Point mutations in a nanobody against a RelE/StbE family toxin

The target is a type II toxin-antitoxin system mRNA interferase toxin of the RelE/StbE family, from Rhodobacterales.

Target sequence: MTELYSIRFKSSVKKDLRSIPKQDVLRILNALEHLAQDPRPINSKPLTGRDGWRIRVGQYRAIYTINEQEIIIEVVKIGHRKNVYG

Starting nanobody, numbered sequentially along the chain: EVQLVESGGGVVQPGGSLRLSCVASRIISSNSTMAWYRQTPGNQRDWLATIFILDLTGYADSVKGRFTVSRDNAKNTVYLQMNSLRPEDTALYYCRDQTHGYWGQGTLVTVSS

Computed backbone of the complex, before any changes:
């Protein structure tokens, strides 16, 4: 039986989501839901030079970490591709 | 540690409606992400709907427009309103606390004449 990851959101992500149009927020959150079953989907890549991963959803990116020991994904930042890596 | 208890399942005719409830036994946070899944014998659990932080919602294509997830944080309860039910909606329905990984035991929905 495949274990499902828990998905947690860093508190600052609420602010990130408020700056994004609702239709795009819904697409992003739906993509994040699938991380529970597959923490490294084809539209994800590890970050260069630091811990974490990013998943691409249109013009937006979500930055997350994977804790394989605790089976936890934490979403740490969401934003437009031009701004999210800052 | 936290128990999730689903209820509201039953037998309903095609085209009918049911509302499922998922009650948490402890205050686990009004910010928890909660989801509904369903399972038929011999198959994996299929994701149906999730209610996220800020009460934003997402749905699988198979149920979009027919099912609605909502919550009442004062009651520690998440709901799944199911409309326009079809025989293929027959399944055991589970709620899950996506934030902490807890599952309920499920409630059976049968759609049949």
């Amino acid at each position: 039986m495949t274990e499902l990851y828990s998905i947690r959101f860093k508190s600052s992500v609420k602010k990130d989501l408020r700056s994004i149009p609702k239709q795009d927020v819904l697409r992003i959150l739906n993509a994040l839901e699938h991380l529970a079953q597959d923490p490294r989907p084809i539209n994800s890549k590890p970050l260069t030079g630091r811990d974490g991963w990013r998943i691409r959803v249109g013009q937006y990116r979500a930055i997350y970490t994977i804790n394989e020991q605790e089976i936890i994904i934490e979403v740490v930042k969401i934003g437009h591709r031009k701004n999210v890596y800052g | 540690e936290v128990q999730l208890v689903e209820s509201g399942g039953g037998v309903v005719q095609p085209g009918g409606s049911l509302r499922l409830s998922c009650v948490a036994s402890r205050i686990i946070s009004s910010n928890s992400t909660m989801a509904w899944y369903r399972q038929t014998p011999g198959n994996q659990r299929d994701w149906l709907a999730t209610i996220f932080i800020l009460d934003l919602t997402g749905y699988a294509d198979s149920v979009k427009g027919r099912f609605t997830v909502s919550r009442d944080n004062a009651k520690n309860t998440v709901y799944l309103q199911m409309n326009s039910l079809r025989p293929e909606d027959t399944a055991l329905y589970y709620c899950r606390d996506q934030t902490h990984g807890y599952w309920g035991q499920g409630t059976l929905v049968t759609v049949s004449s």

All structures and effects on binding described here come from computation, and none has been measured.

The first design mutates I to Q at position 53, in the nanobody's CDR2, and ranks worse than the starting sequence, which remains the baseline. I53 rests against target F9, K14 and L17, whereas the glutamine variant cannot be placed on the target with confidence. A phenyl ring, a leucine and the aliphatic stem of a lysine form a largely nonpolar surface, which probably suits a branched hydrocarbon better than an amide that needs hydrogen-bond partners.

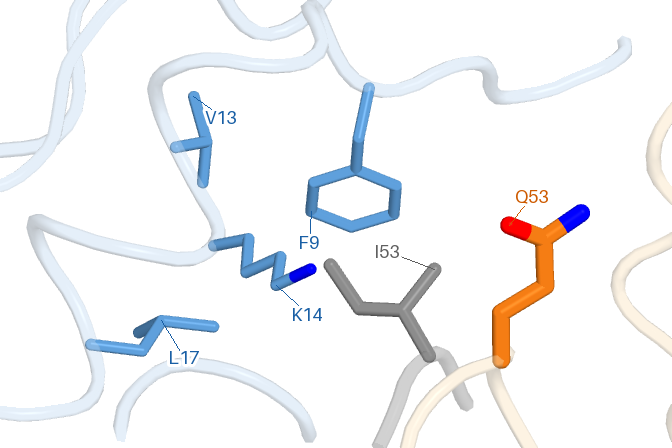
I to Q at position 53 beside target F9, V13, K14 and L17, with the old side chain in gray, the new one in orange and target residues in blue. The close-ups each come from a single predicted structure, whose polar contacts are dashed; the description keeps to bonds found in a majority of the models.

With T to P at position 99, in CDR3, the modelled interface improves. Threonine hydrogen-bonds through its backbone to target R8 and also lies against that residue; proline keeps the bond and gives up the packing. The contacts alone do not explain the gain, although the proline ring may help hold the loop in a suitable shape. P99 becomes part of the baseline.

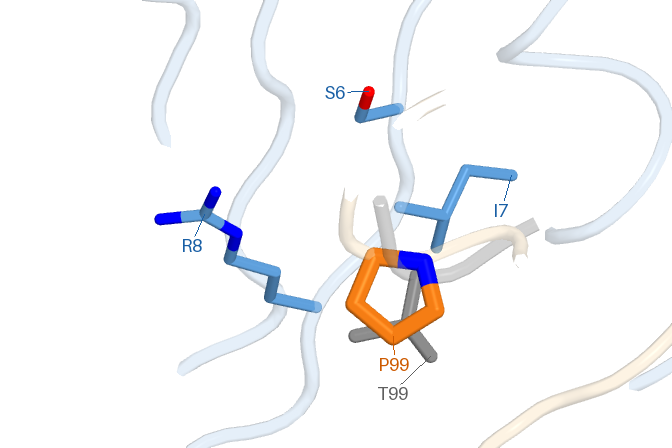
T to P at position 99, shown with target S6, I7 and R8.

Changing the same site again, P to L at position 99, gives a design that ranks far worse. The baseline's backbone hydrogen bond to target R8 cannot be assessed in the leucine variant, which has no reliable modelled arrangement. Taken together, the results here suggest that a compact, conformationally restricted residue is more useful than a larger hydrophobic one. Proline is retained.

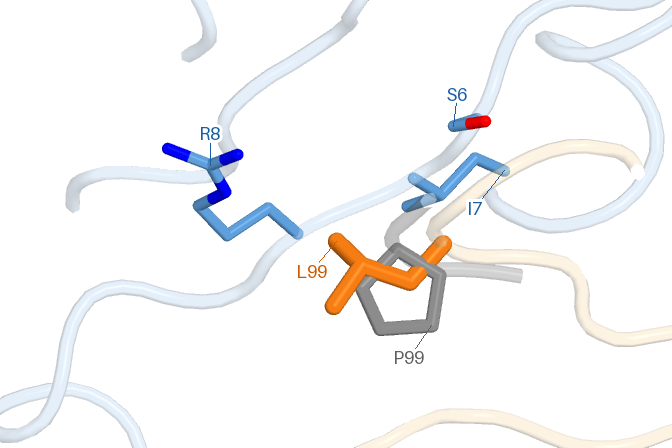
P to L at position 99, shown with target S6, I7 and R8.

The modelled interface deteriorates on mutation of G to D at position 101, also in CDR3. The glycine backbone hydrogen-bonds to S6 in a target strand, and with aspartate the placement of the nanobody becomes uncertain. Glycine permits close approach and backbone angles that other residues adopt less easily, and either property could matter here. The baseline keeps G101.

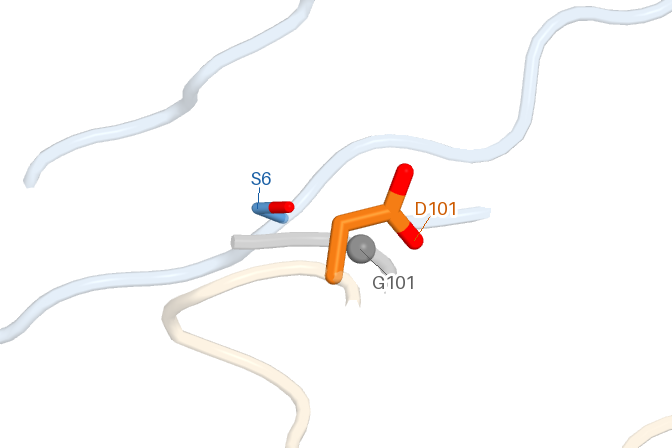
G to D at position 101, next to target S6.

A design carrying L to K at position 56, in CDR2, ranks far worse and is set aside. In the baseline, L56 makes a hydrophobic contact with L29 on a target helix. The lysine variant yields no trustworthy complex, so its contacts are unknown, but a likely cost is the removal of water from a charged amine placed against a nonpolar surface.

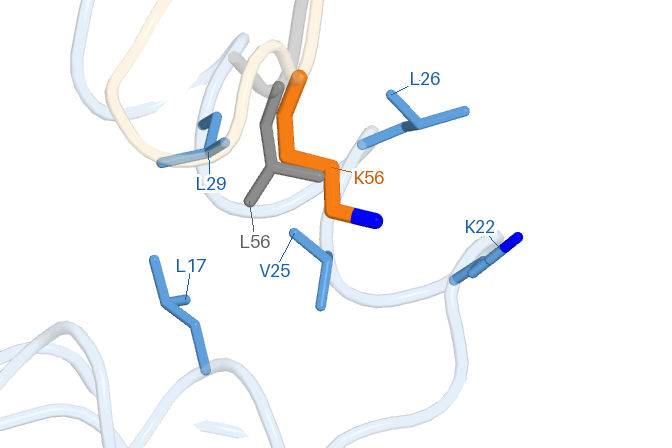
L to K at position 56, among target L17, K22, V25, L26 and L29.

In CDR1, N to D at position 31 improves the modelled interface. Asparagine lies against target K14 and hydrogen-bonds to it. Aspartate, almost identical in shape, preserves the packing and forms a salt bridge with the lysine, while nanobody F52 gains a contact with target E33. Adding a complementary charge without adding bulk plausibly accounts for the result, and D31 is carried forward.

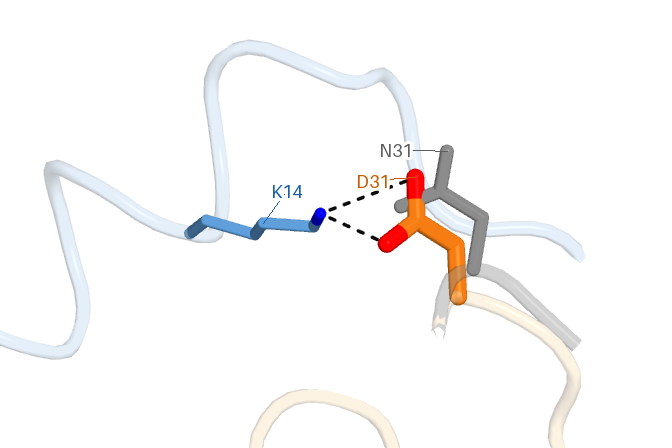
N to D at position 31, next to target K14.

Mutating L to R at position 54, in CDR2, produces a design that ranks worse. Leucine sits against target K14 and R18, whose long side chains offer nonpolar surface beneath their charged tips. Arginine instead brings its own positive charge close to R18, and repulsion is a reasonable explanation. Nanobody F52 also loses contact with target E33, as does nanobody I53 with target F9. L54 stays.

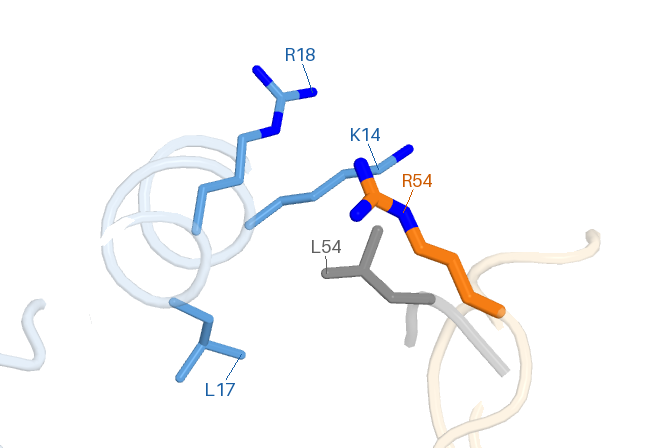
L to R at position 54, shown with target K14, L17 and R18.

With G to M at position 101, the modelled interface deteriorates sharply. The backbone hydrogen bond to target S6 survives, while elsewhere nanobody L56 gains a contact with target V25 and nanobody I53 loses its contact with target F9. These shifts do not readily explain so large a drop. Since both a charged and a nonpolar replacement do worse, the absence of a side chain may be what counts, and glycine remains in the baseline.

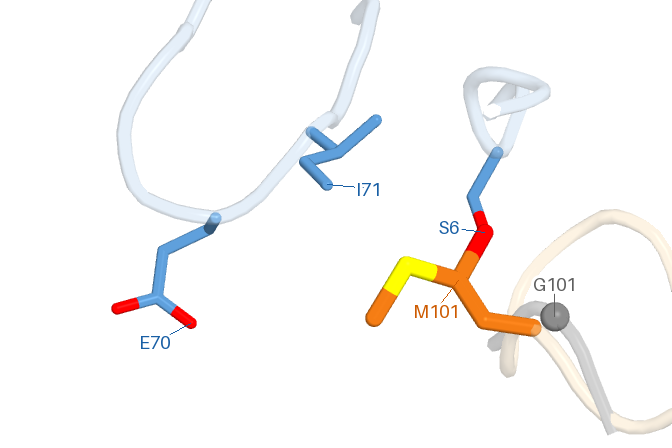
G to M at position 101, shown with target S6, E70 and I71.

The mutation L to M at position 54 leaves the ranking essentially unchanged. Methionine still touches target K14, and exchanges leucine's contact with target R18 for one with L17. Set beside the arginine result, this suggests that the site accepts uncharged, hydrophobic side chains of somewhat different shapes. With no advantage for methionine, the baseline keeps leucine.

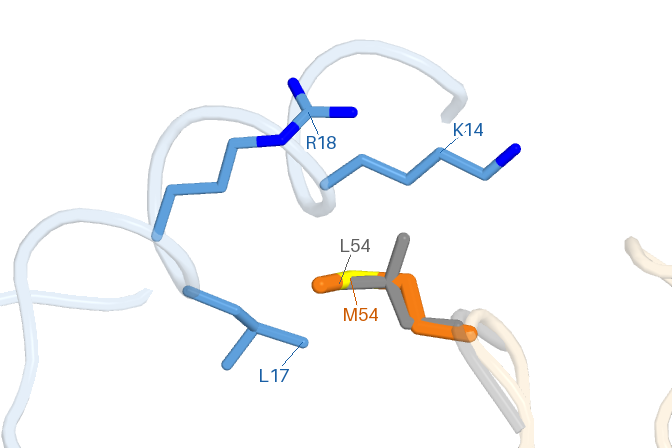
L to M at position 54, shown with target K14, L17 and R18.

The design with T to R at position 50, in CDR2, ranks far worse. Threonine fits against target E33 and hydrogen-bonds to it, whereas no dependable binding geometry emerges for arginine. Although arginine could in principle pair with a glutamate, it is probably too long for a site where a short side chain already reaches that partner. The mutation is dropped.

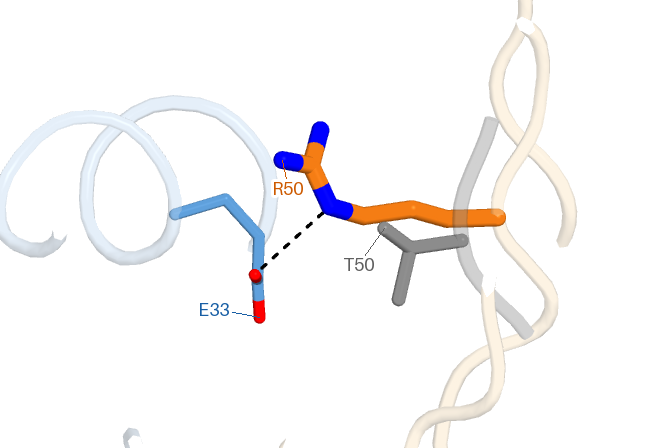
T to R at position 50, next to target E33.

A large deterioration of the modelled interface follows from R to Y at position 96, in CDR3. Arginine hydrogen-bonds to the backbone of target L4 and Y5 and lies along L4. The tyrosine complex is too uncertain to interpret, but a rigid ring with one hydroxyl seems unlikely to reproduce the reach and multiple donors with which arginine engages this target loop. R96 is kept.

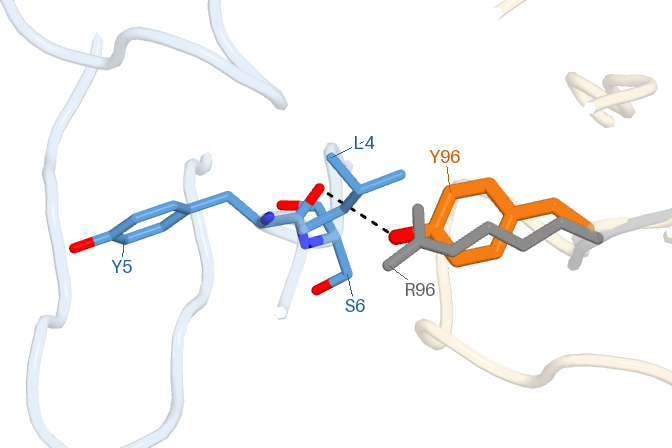
R to Y at position 96, shown with target L4, Y5 and S6.

After mutation of D to G at position 31, the design ranks worse. Aspartate provides both packing and a salt bridge to target K14, and glycine makes no persistent contact with the target. The loss supports the inference that an acidic side chain is useful opposite this lysine, though extra loop flexibility may also contribute. D31 remains in place.

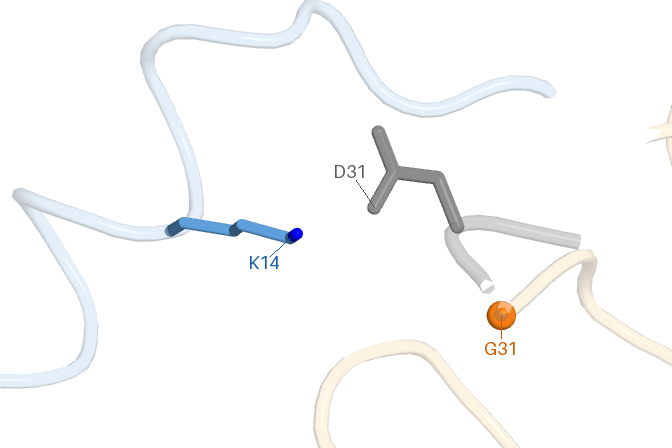
D to G at position 31, next to target K14.

The modelled interface improves with T to N at position 33 of the nanobody, in CDR1. Threonine only grazes target F9, while asparagine settles against it; nanobody I53 meanwhile loses its contact with target K14. Asparagine extends a little farther than threonine, and its flat amide may fit better beside the aromatic residue. N33 joins P99 and D31 in the baseline.

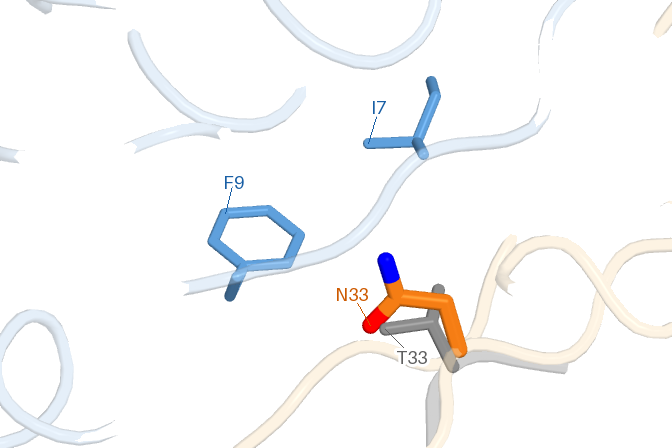
T to N at nanobody position 33, shown with target I7 and F9.

Introducing T to N at position 50 makes the design rank far worse. Like threonine, asparagine touches target E33 and hydrogen-bonds to it, but nanobody N33 and I53 both lose their packing against target F9. A residue can thus keep its own contacts while its neighbours lose theirs. As with arginine, a side chain longer than threonine may disturb a close fit, and the baseline retains T50.

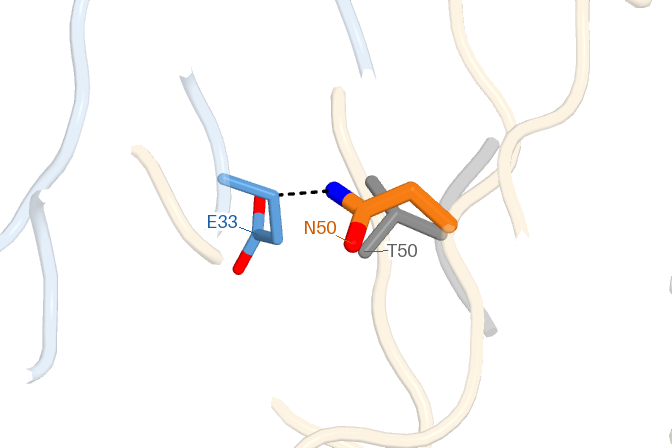
T to N at position 50, next to target E33.

With N to D at position 33 of the nanobody, the modelled interface deteriorates greatly. The asparagine's contact with target F9 disappears, and the new carboxylate sits near the negative charge of target E33. Because the shape hardly changes, charge repulsion is the likely cause. The same mutation that helps opposite a lysine at position 31 is costly beside a glutamate, and nanobody N33 is kept.

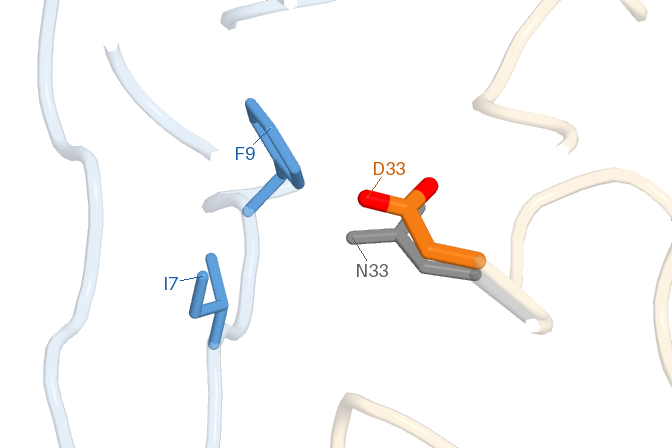
N to D at nanobody position 33, shown with target I7 and F9.

The design bearing G to I at position 58, in CDR2, ranks far better. Glycine has no lasting contact with the target, whereas isoleucine lies across L29, N30 and E33 of a target helix, probably filling space that was unused. Around it, nanobody W47 gains a hydrogen bond to target E33, and nanobody I53 and Q98 gain packing against target K14 and I7, respectively. Nanobody T50 and F52 cease to pack against target E33. The gain may reflect this wider adjustment as well as the new hydrophobic surface, and I58 enters the baseline.

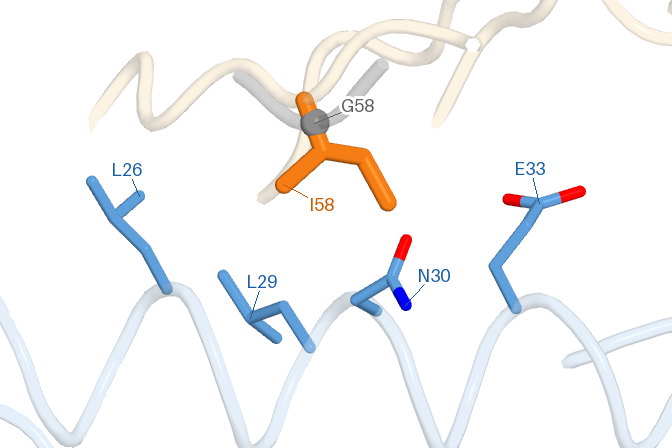
G to I at position 58, among target L26, L29, N30 and E33.

In CDR3, Q to L at position 98 ranks worse. Both residues form a main-chain hydrogen bond with the backbone of target I7, but leucine lacks glutamine's packing against I7 and its hydrogen bond to target E33. Nanobody P99 gains a backbone bond to target S6. However, the hydrogen bonds from nanobody N33 to the target I7 backbone and from nanobody W47 to target E33 vanish, as does the contact of nanobody L56 with target V25. The glutamine amide appears to support a polar network, and Q98 stays.

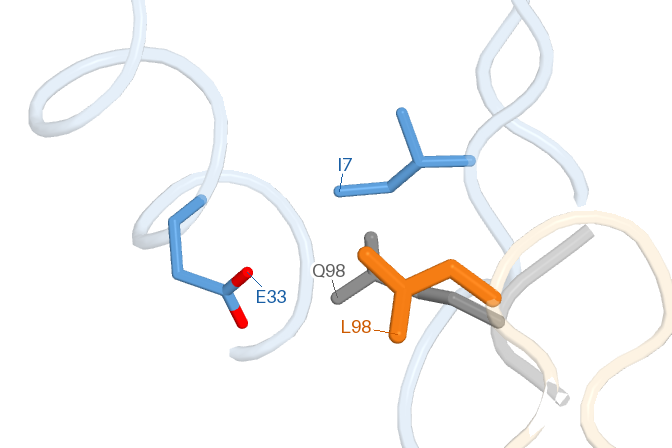
Q to L at position 98, shown with target I7 and E33.

The best design overall combines N to D at position 31, T to N at position 33, G to I at position 58 and T to P at position 99. It ranks far better than the starting nanobody, and its interface is predicted with confidence.

Final sequence: EVQLVESGGGVVQPGGSLRLSCVASRIISSDSNMAWYRQTPGNQRDWLATIFILDLTIYADSVKGRFTVSRDNAKNTVYLQMNSLRPEDTALYYCRDQPHGYWGQGTLVTVSS

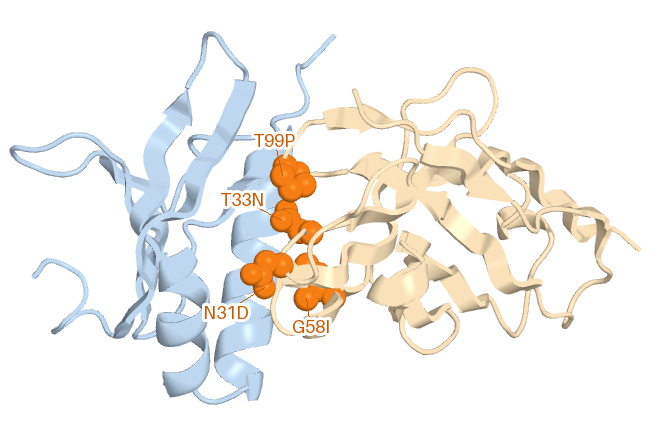
The whole final complex, with the target in pale blue, the nanobody in pale orange and the side chains that differ from the start as orange spheres.

Against this target, the predictions favor a binder that covers the helices with hydrophobic side chains and meets the N-terminal loop and strand with hydrogen bonds. CDR2 supplies most of the cover: F52 contacts target F9 and L29, I53 and L54 together contact target K14, L17 and R18, and L56 contacts target V25, L26 and L29. Nanobody I58, the source of the largest predicted gain, extends this surface to target N30 and E33. Along target residues 4 to 8, the favored partners are nanobody R96, N33 and the backbones of Q98, P99 and G101, with framework Y37 and W103 resting against target L4. The charged target residues call for specific partners: an aspartate at nanobody position 31 for K14, and neutral hydrogen-bond donors at nanobody W47, T50 and Q98 for E33.

Among the nanobody mutations tried, the predictions tolerate methionine at position 54 but disfavor polar or positively charged replacements at 53, 54 and 56, a negative charge at 33, and loss of the side chain at 31. They also weigh against residues longer than threonine at 50, tyrosine at 96, leucine at 98 or 99, and an added side chain at 101. Extra hydrophobic bulk is favored at position 58, where glycine leaves the target helix uncontacted, while the positions that carry the polar network appear to need a close match in both size and charge.